A binder for this site on nucleoside diphosphate kinase B has to satisfy several kinds of chemistry at once. Aliphatic and aromatic side chains need shelter from water, a strand offers backbone groups for hydrogen bonding, and the charged residues nearby must either find partners or stay solvated.

The target sequence is: MAGIQERTFIAIKPDGVQRGLIGDIIKRFEQKGFRLVAMKFVHASEDLLKQHYYELKDRPFYPDLVKYMNSGPVVAMEHHPWQ

The starting binder is a nanobody: QVQLVESGGGLVQAGGSLRLSCAASGRTSSIYVMGWFRQAPGKEREIVGAINDDLGLEYYADSVRGRVTISRDYAQNTVYLQMNSLKPEDTAVYYCAAGTDRGLPIGFGESDYDYWGQGTQVTVSS

The predicted pose of the binder on its target:
Amino acid sequence: MAGIQERTFIAIKPDGVQRGLIGDIIKRFEQKGFRLVAMKFVHASEDLLKQHYYELKDRPFYPDLVKYMNSGPVVAMEHHPWQ
Amino acid sequence: QVQLVESGGGLVQAGGSLRLSCAASGRTSSIYVMGWFRQAPGKEREIVGAINDDLGLEYYADSVRGRVTISRDYAQNTVYLQMNSLKPEDTAVYYCAAGTDRGLPIGFGESDYDYWGQGTQVTVSS
């Protein structure tokens, strides 16, 4: 996962995906002069989420965070300005 | 019309944790995007992360991704920045910012935000 760690991206959390907002979000960024350069649609496994949030594992909210992010697919996107 | 006040900064050991708070008051219903920025001495202010709960969006800078979480308490009109595994390079003044442009899902730069807090100092010692 070196490439993901070296780049910044916007995440659409499961509630945004389940509400059908992906297309609207992409449209709004394009209207503001950004272009979509990368996109990944994934239902993250519990194991992946535990590794991703490893630095937060001792926080009280951690179990709820993992449960929420595992509750459905997420979209990870990278946008760059045209200039 | 919107006032933002940060709190929770302080001195913390490397590897430690800190939660910053940003209390919002005034016309808080106009807030669409909430962001956190930081400025280290002699450096430009840079984004740490941002959320847009209306669209279910989040963004975190690569330097902090996996170590921080932004969350919002609508009942108290407060936004939090939870920071874990702190490093000396995280030493900075941290600012919360609010954007009101409903056409902008996430702001990446200072000019994308209309209201700013006064900042709170975070110092990470080895």
């Amino acid at each position: 996962m070196a490439g993901i760690q070296e780049r910044t991206f916007i995440a659409i959390k499961p509630d945004g995906v389940q509400r059908g907002l992906i297309g609207d979000i992409i449209k709004r960024f394009e209207q503001k002069g950004f272009r979509l350069v990368a996109m990944k649609f994934v239902h993250a496994s519990e194991d992946l989420l535990k590794q991703h949030y490893y630095e937060l594992k001792d926080r009280p909210f951690y179990p709820d965070l993992v449960k929420y992010m595992n509750s459905g697919p997420v979209v990870a996107m990278e946008h760059h300005p045209w200039q | 019309q919107v006032q933002l006040v940060e709190s929770g900064g302080g001195l913390v050991q490397a590897g430690g944790s800190l939660r910053l708070s940003c209390a919002a008051s005034g016309r808080t219903s106009s807030i669409y995007v909430m962001g956190w920025f930081r400025q280290a001495p002699g450096k430009e202010r840079e984004i740490v992360g941002a959320i847009n709960d209306d669209l279910g969006l989040e963004y975190y800078a690569d330097s902090v991704r996996g170590r921080v979480t932004i969350s919002r308490d609508y009942a108290q009109n407060t936004v939090y920045l939870q920071m874990n595994s702190l490093k000396p390079e995280d030493t900075a003044v941290y600012y919360c910012a609010a954007g009101t442009d409903r056409g902008l899902p996430i702001g990446f730069g200072e000019s994308d935000y209309d209201y700013w807090g006064q900042g709170t100092q975070v110092t990470v010692s080895s």

Residues are numbered sequentially along each chain, not by an antibody convention. All structures here are predictions, and each binding outcome is computed from them rather than measured.

At the outset, the binder's CDR2 loop runs along the target strand containing T8 to I12, CDR3 covers the patch around target F29, and framework residues reach target E55 and F61. Each design is made from the working design, the best one so far.

## Design 1: L57I and I106K

Binder L57 in CDR2 rests against target I12 and I25, while I106 in CDR3 touches target F29. Mutating them together is predicted to be harmful, and the starting design is retained.

The variant has no reliably modelled binding position, so its contacts are unknown. Lysine may be costly to bury against an aromatic ring, and isoleucine branches closer to the backbone than leucine, but the effects cannot be separated.

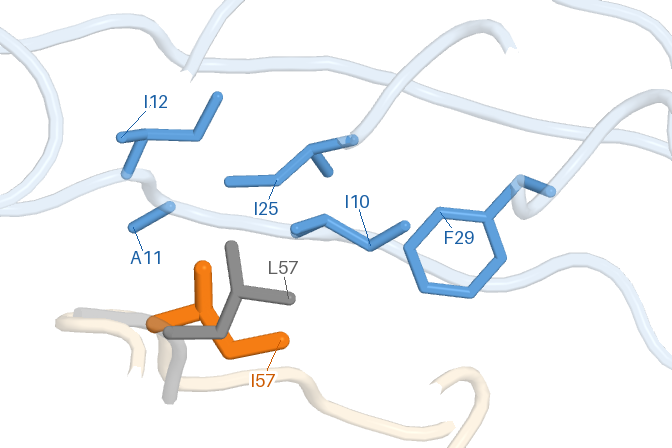
L57I near target I12 and I25, with the old side chain in gray, the new one in orange and target residues in blue. Only one of the repeated predictions is pictured each time, with dashes for its possible hydrogen bonds; a bond that most other predictions lack is treated as absent in the text.

## Design 2: G56N

G56 in CDR2 forms a backbone-to-backbone hydrogen bond with target K13. With asparagine here, computed binding goes up, and G56N enters the working design.

N56 preserves that bond, lies against target D15 and G16, and hydrogen-bonds to the G16 backbone and to R19. The gain probably comes from an amide reaching polar groups that glycine, with no side chain, leaves unused.

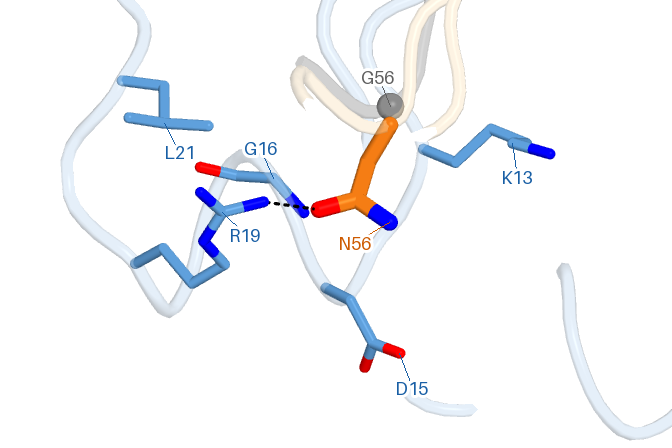
G56N beside target K13, D15, G16 and R19.

## Design 3: F108L and G109R

In CDR3, F108 sits against target I10, F29 and F34, whereas G109 has no consistent partner. The pair of mutations is predicted to be beneficial, and both are carried forward.

L108 retains the phenylalanine's contacts and adds target T8, R109 leans on target F34, and the backbone of binder L104 gains a hydrogen bond to target R28. Leucine may fit the patch more easily, or arginine's long chain may extend the cover over it.

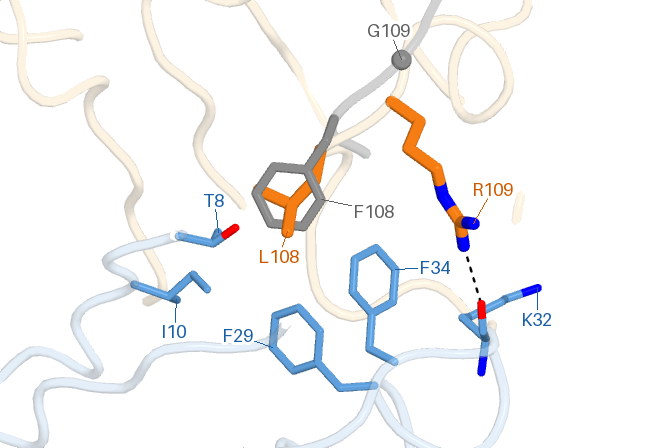
F108L and G109R with target T8, I10, F29 and F34.

## Design 4: P105L and L108M

P105 in CDR3 contacts target R28 and F29, and nearby L108 spans target T8, I10, F29 and F34. Computed binding goes down sharply when both are replaced, so neither mutation is kept.

No dependable arrangement of the complex emerges. Removing the proline ring may loosen the loop, although the more flexible methionine could also contribute.

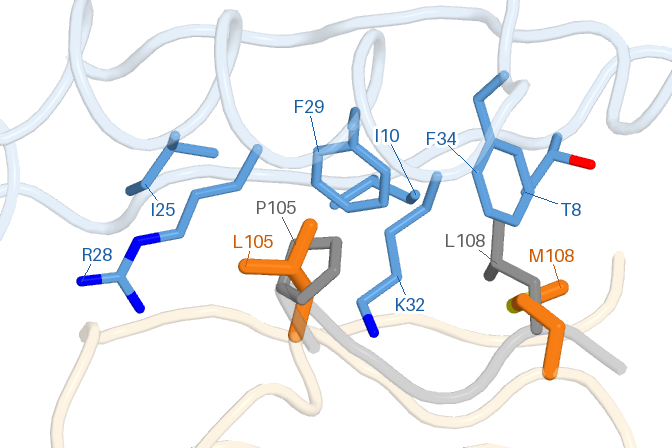
P105L and L108M with target I10, R28, F29 and F34.

## Design 5: L55M and P105I

L55 in CDR2 touches target I25 and R28, on the same helix where binder P105 meets R28 and F29. These mutations are predicted to be strongly deleterious, and the working design stands.

The binder's placement becomes uncertain. Both replacements are nonpolar, which suggests that shape or backbone preference matters beyond hydrophobicity in at least one of these positions.

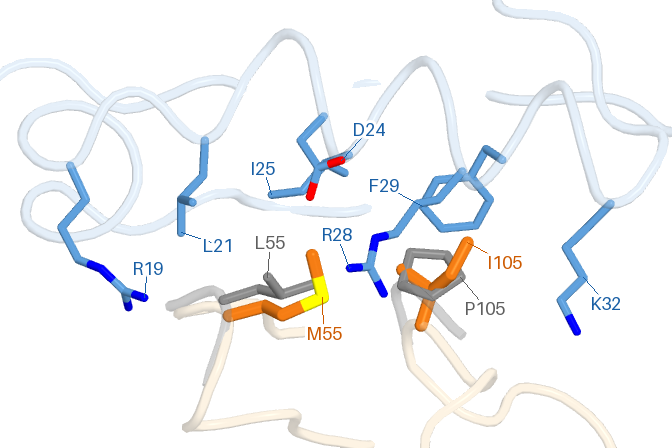
L55M and P105I near target I25, R28 and F29.

## Design 6: P105L and I106L

The CDR3 neighbors P105 and I106 share target F29, with the proline also touching target R28. Converting both to leucine is predicted to be very harmful, and the change is dropped.

There are no trustworthy new contacts to inspect. Proline and beta-branched isoleucine both restrict the backbone more than leucine does, so the loop may lose a shape suited to F29.

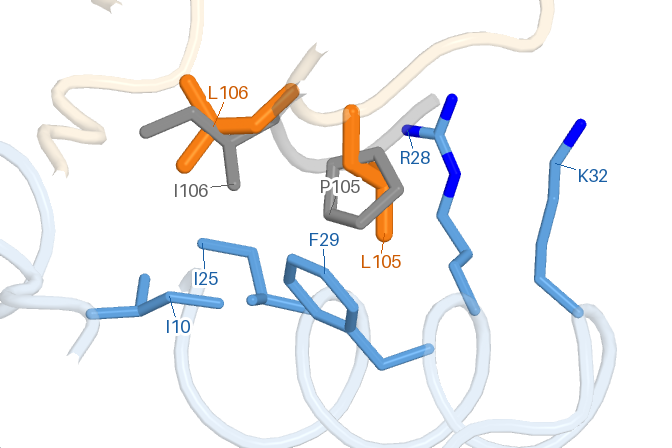
P105L and I106L beside target R28 and F29.

## Design 7: L55I and I106W

Binder L55 lies against target I25 and R28, and binder I106 against target F29. With isoleucine and tryptophan in their places, computed binding falls far below that of the working design, which is retained.

The prediction does not settle on a bound geometry. A bulky indole might crowd F29, or the shifted branch at position 55 might fit the helix poorly.

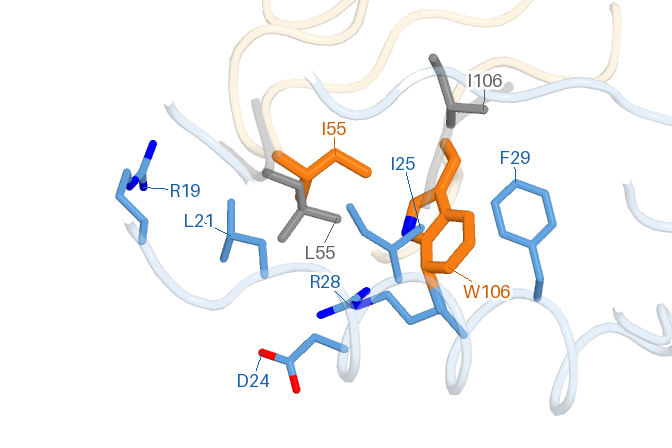
L55I and I106W near target I25, R28 and F29.

## Design 8: Y59Q and G103W

Y59 in CDR2 covers target T8, F9 and I10, while G103 in CDR3 only grazes target R28 and K32. This combination is predicted to be helpful, and both mutations join the working design.

Q59 hydrogen-bonds to target T8 and stays against T8 and I10, while W103 rests on target R28. In the framework, Y60 and D62 gain backbone-to-backbone hydrogen bonds with target F9 and R7, respectively, and D62 also touches F9. Target R28 meanwhile loses its hydrogen bonds with binder Y32 and L104 and its contact with L55.

The slimmer glutamine may let the backbones pair over a longer stretch, and tryptophan offers a broad face that often suits arginine. Either mutation, or both, could account for the gain.

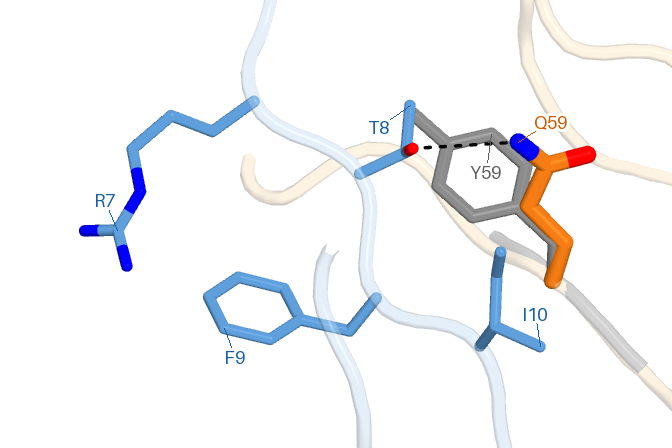
Y59Q alongside target R7, T8, F9 and I10.

## Design 9: P105S

Binder P105 now nestles against target I25, R28 and F29. Serine at this position alone is predicted to be strongly deleterious, so proline stays.

The complex can no longer be modelled with confidence. Serine gives up both nonpolar surface and the ring's backbone constraint, and the loss of proline may likewise explain the earlier pairs that removed it.

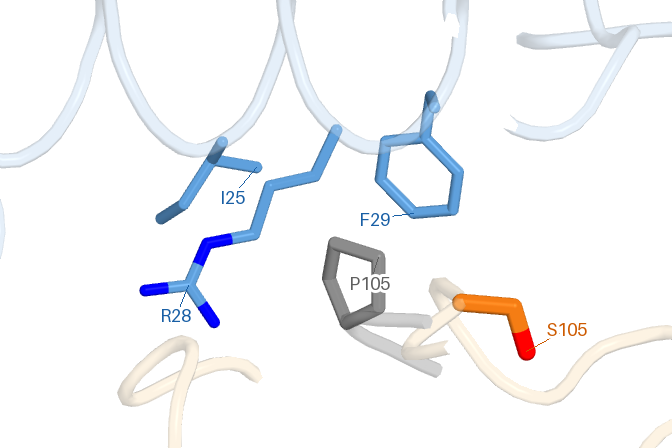
P105S, overlaid on the earlier design's pose, near target I25, R28 and F29.

## Design 10: I106L and R109Y

In CDR3, I106 contacts target I10 and F29, and R109 contacts target F34. Computed binding drops steeply with these mutations, and neither is adopted.

The variant lacks a credible docked position. Every pair that alters I106 has so far fared worse, which suggests a need for isoleucine's shape, though tyrosine may carry its own cost.

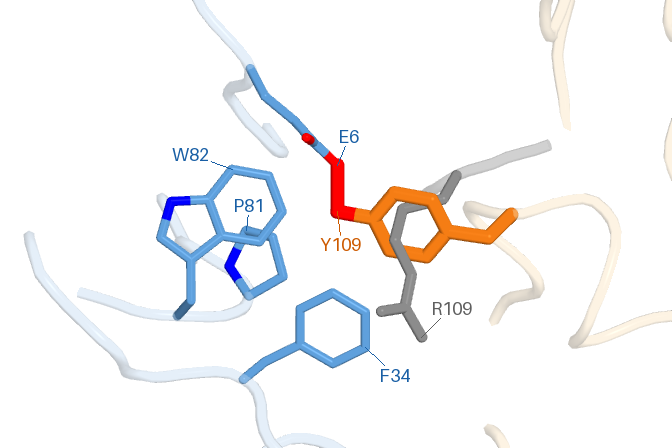
R109Y with target E6, F34, P81 and W82.

## Design 11: N56S

Binder N56 pairs with the backbone of target K13, touches D15 and G16, and hydrogen-bonds to G16 and R19. Shortening it to serine is predicted to be very harmful, and asparagine remains.

The new contacts cannot be read reliably. A hydroxyl probably cannot reproduce the amide's reach, but that is only a partial explanation, since the starting design forms a modelled interface with glycine here.

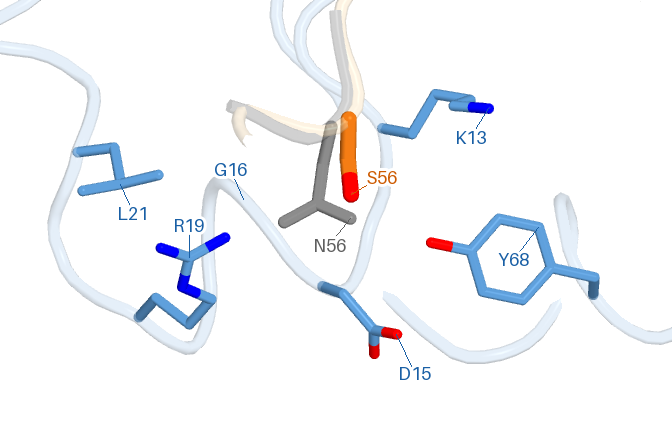
N56S, placed on the earlier design's pose, beside target K13, D15, G16 and R19.

## Design 12: L55I and L104G

L55 in CDR2 touches target I25, and L104 in CDR3 lies across target F29, K32 and F34. Computed binding goes down by a wide margin, leaving the working design unchanged.

No well-defined complex is predicted. Glycine removes a nonpolar side chain and frees the backbone, but L55I, also present in design 7, may share the responsibility.

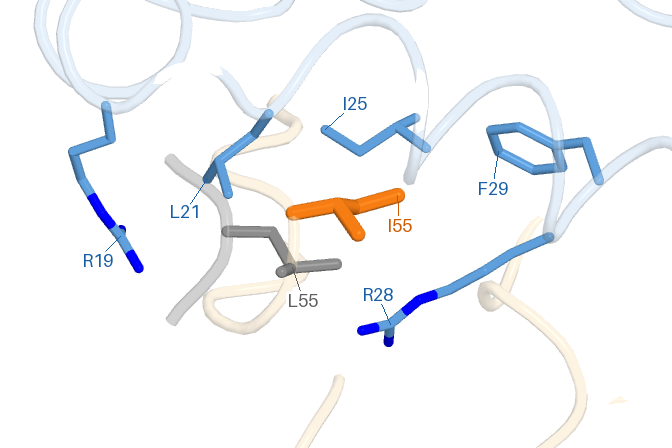
L55I, superimposed on the earlier design's pose, near target L21, I25 and R28.

## Design 13: L57A

Binder L57 bridges I12 on the target strand and I25 on the target helix. Trimming it to alanine is predicted to be highly deleterious, so leucine is kept.

Although the variant's binding mode is unresolved, a methyl group is probably too short to fill the space between these isoleucines.

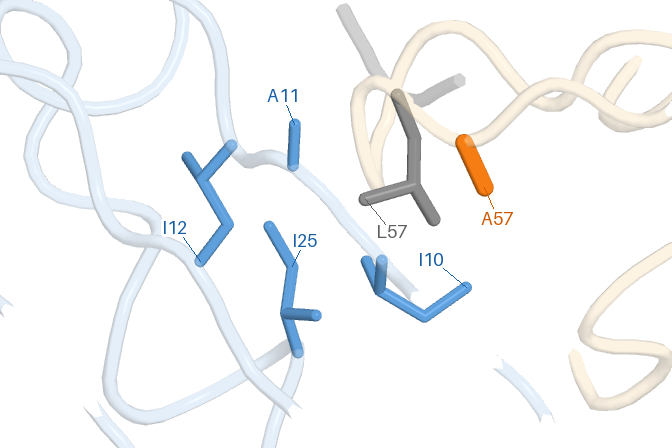
L57A with target I10, A11, I12 and I25.

## Design 14: P105R

The ring of binder P105 meets target I25, R28 and F29. Arginine sends computed binding sharply down and is not carried forward.

The binder cannot be placed with any certainty. Positive charge near target R28 and K32 may add a penalty, but uncharged serine also fares badly, so losing proline's shape is the likelier common cause.

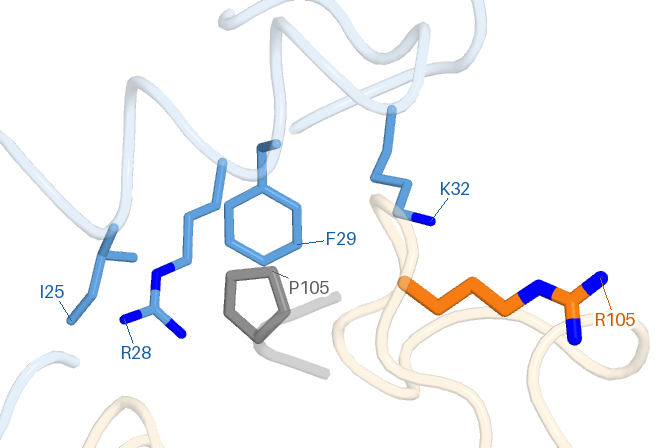
P105R, laid over the earlier design's pose, with target I25, R28, F29 and K32.

## Design 15: I106P and G107L

In CDR3, I106 rests on target I10 and F29, while G107 makes no lasting contact. Mutating both is predicted to be very harmful, and the working design holds.

The resulting interface is too uncertain to describe. Adding a proline and removing a glycine each restrict backbone angles, which may bend the loop away from the nonpolar patch.

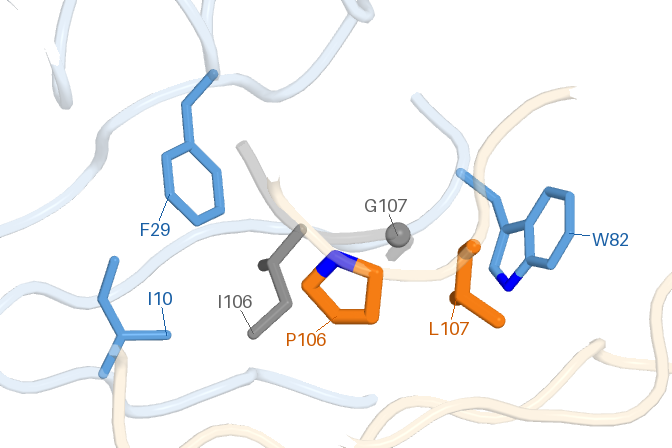
I106P and G107L near target I10, F29 and W82.

## Design 16: L57Y and D101N

L57 in CDR2 contacts target I12 and I25, and D101 in CDR3 forms a salt bridge with target K32. The mutations are predicted to be strongly deleterious and are set aside.

No convincing bound structure results. Tyrosine may be too large for the leucine's space, and neutral asparagine cannot preserve the charge pairing; either could explain the loss.

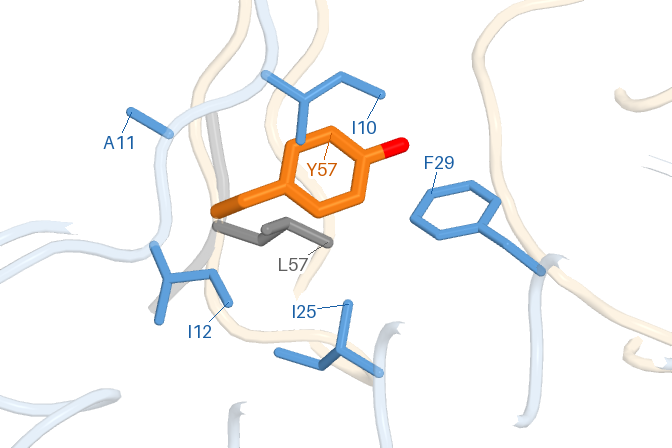
L57Y, overlaid on the earlier design's pose, near target I10, I12, I25 and F29.

## What the target asks of a binder

The best design overall is design 8, which carries G56N, Y59Q, G103W, F108L and G109R. Its computed binding is far above that of the start, and its interface is confidently modelled.

Its sequence is: QVQLVESGGGLVQAGGSLRLSCAASGRTSSIYVMGWFRQAPGKEREIVGAINDDLNLEQYADSVRGRVTISRDYAQNTVYLQMNSLKPEDTAVYYCAAGTDRWLPIGLRESDYDYWGQGTQVTVSS

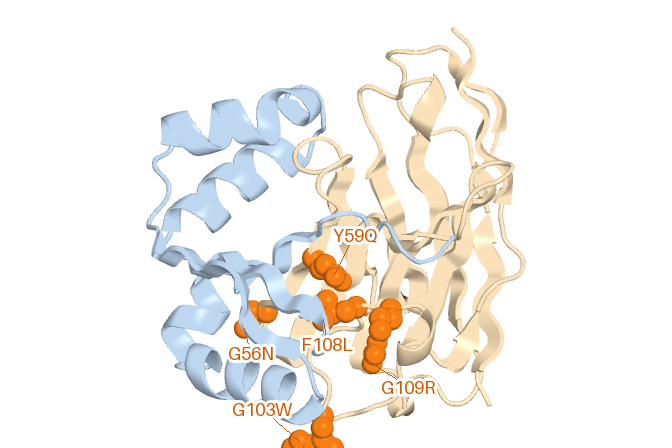
The whole final complex, with the target in pale blue, the binder in pale orange and side chains that differ from the start as orange spheres.

Along the target strand, the predictions favor backbone pairing that extends from CDR2 into the framework, through binder positions 56, 58, 60 and 62. Single mutations support asparagine at 56, reaching target G16 and R19, and leucine at 57, between target I12 and I25. Framework contacts around target E55 and F61 broaden the interface but are untested.

Around target F29 and F34, the predictions favor a nonpolar CDR3 surface made of L104, P105, I106 and L108, with the firmest evidence for proline. L108 with R109, and Q59 with W103, are favored as pairs. The case for keeping L55, L104, I106 and the D101 salt bridge also rests on paired mutations alone.

The predictions disfavor replacing P105, shortening N56 or L57, and assuming that similar hydrophobic residues are interchangeable at 55 and 106. Each predicted gain includes giving a side chain to a glycine, at 56, 103 or 109, although the pair containing G107L shows that this is no guarantee. The favored binder keeps the shape of its nonpolar center and adds contacts around it.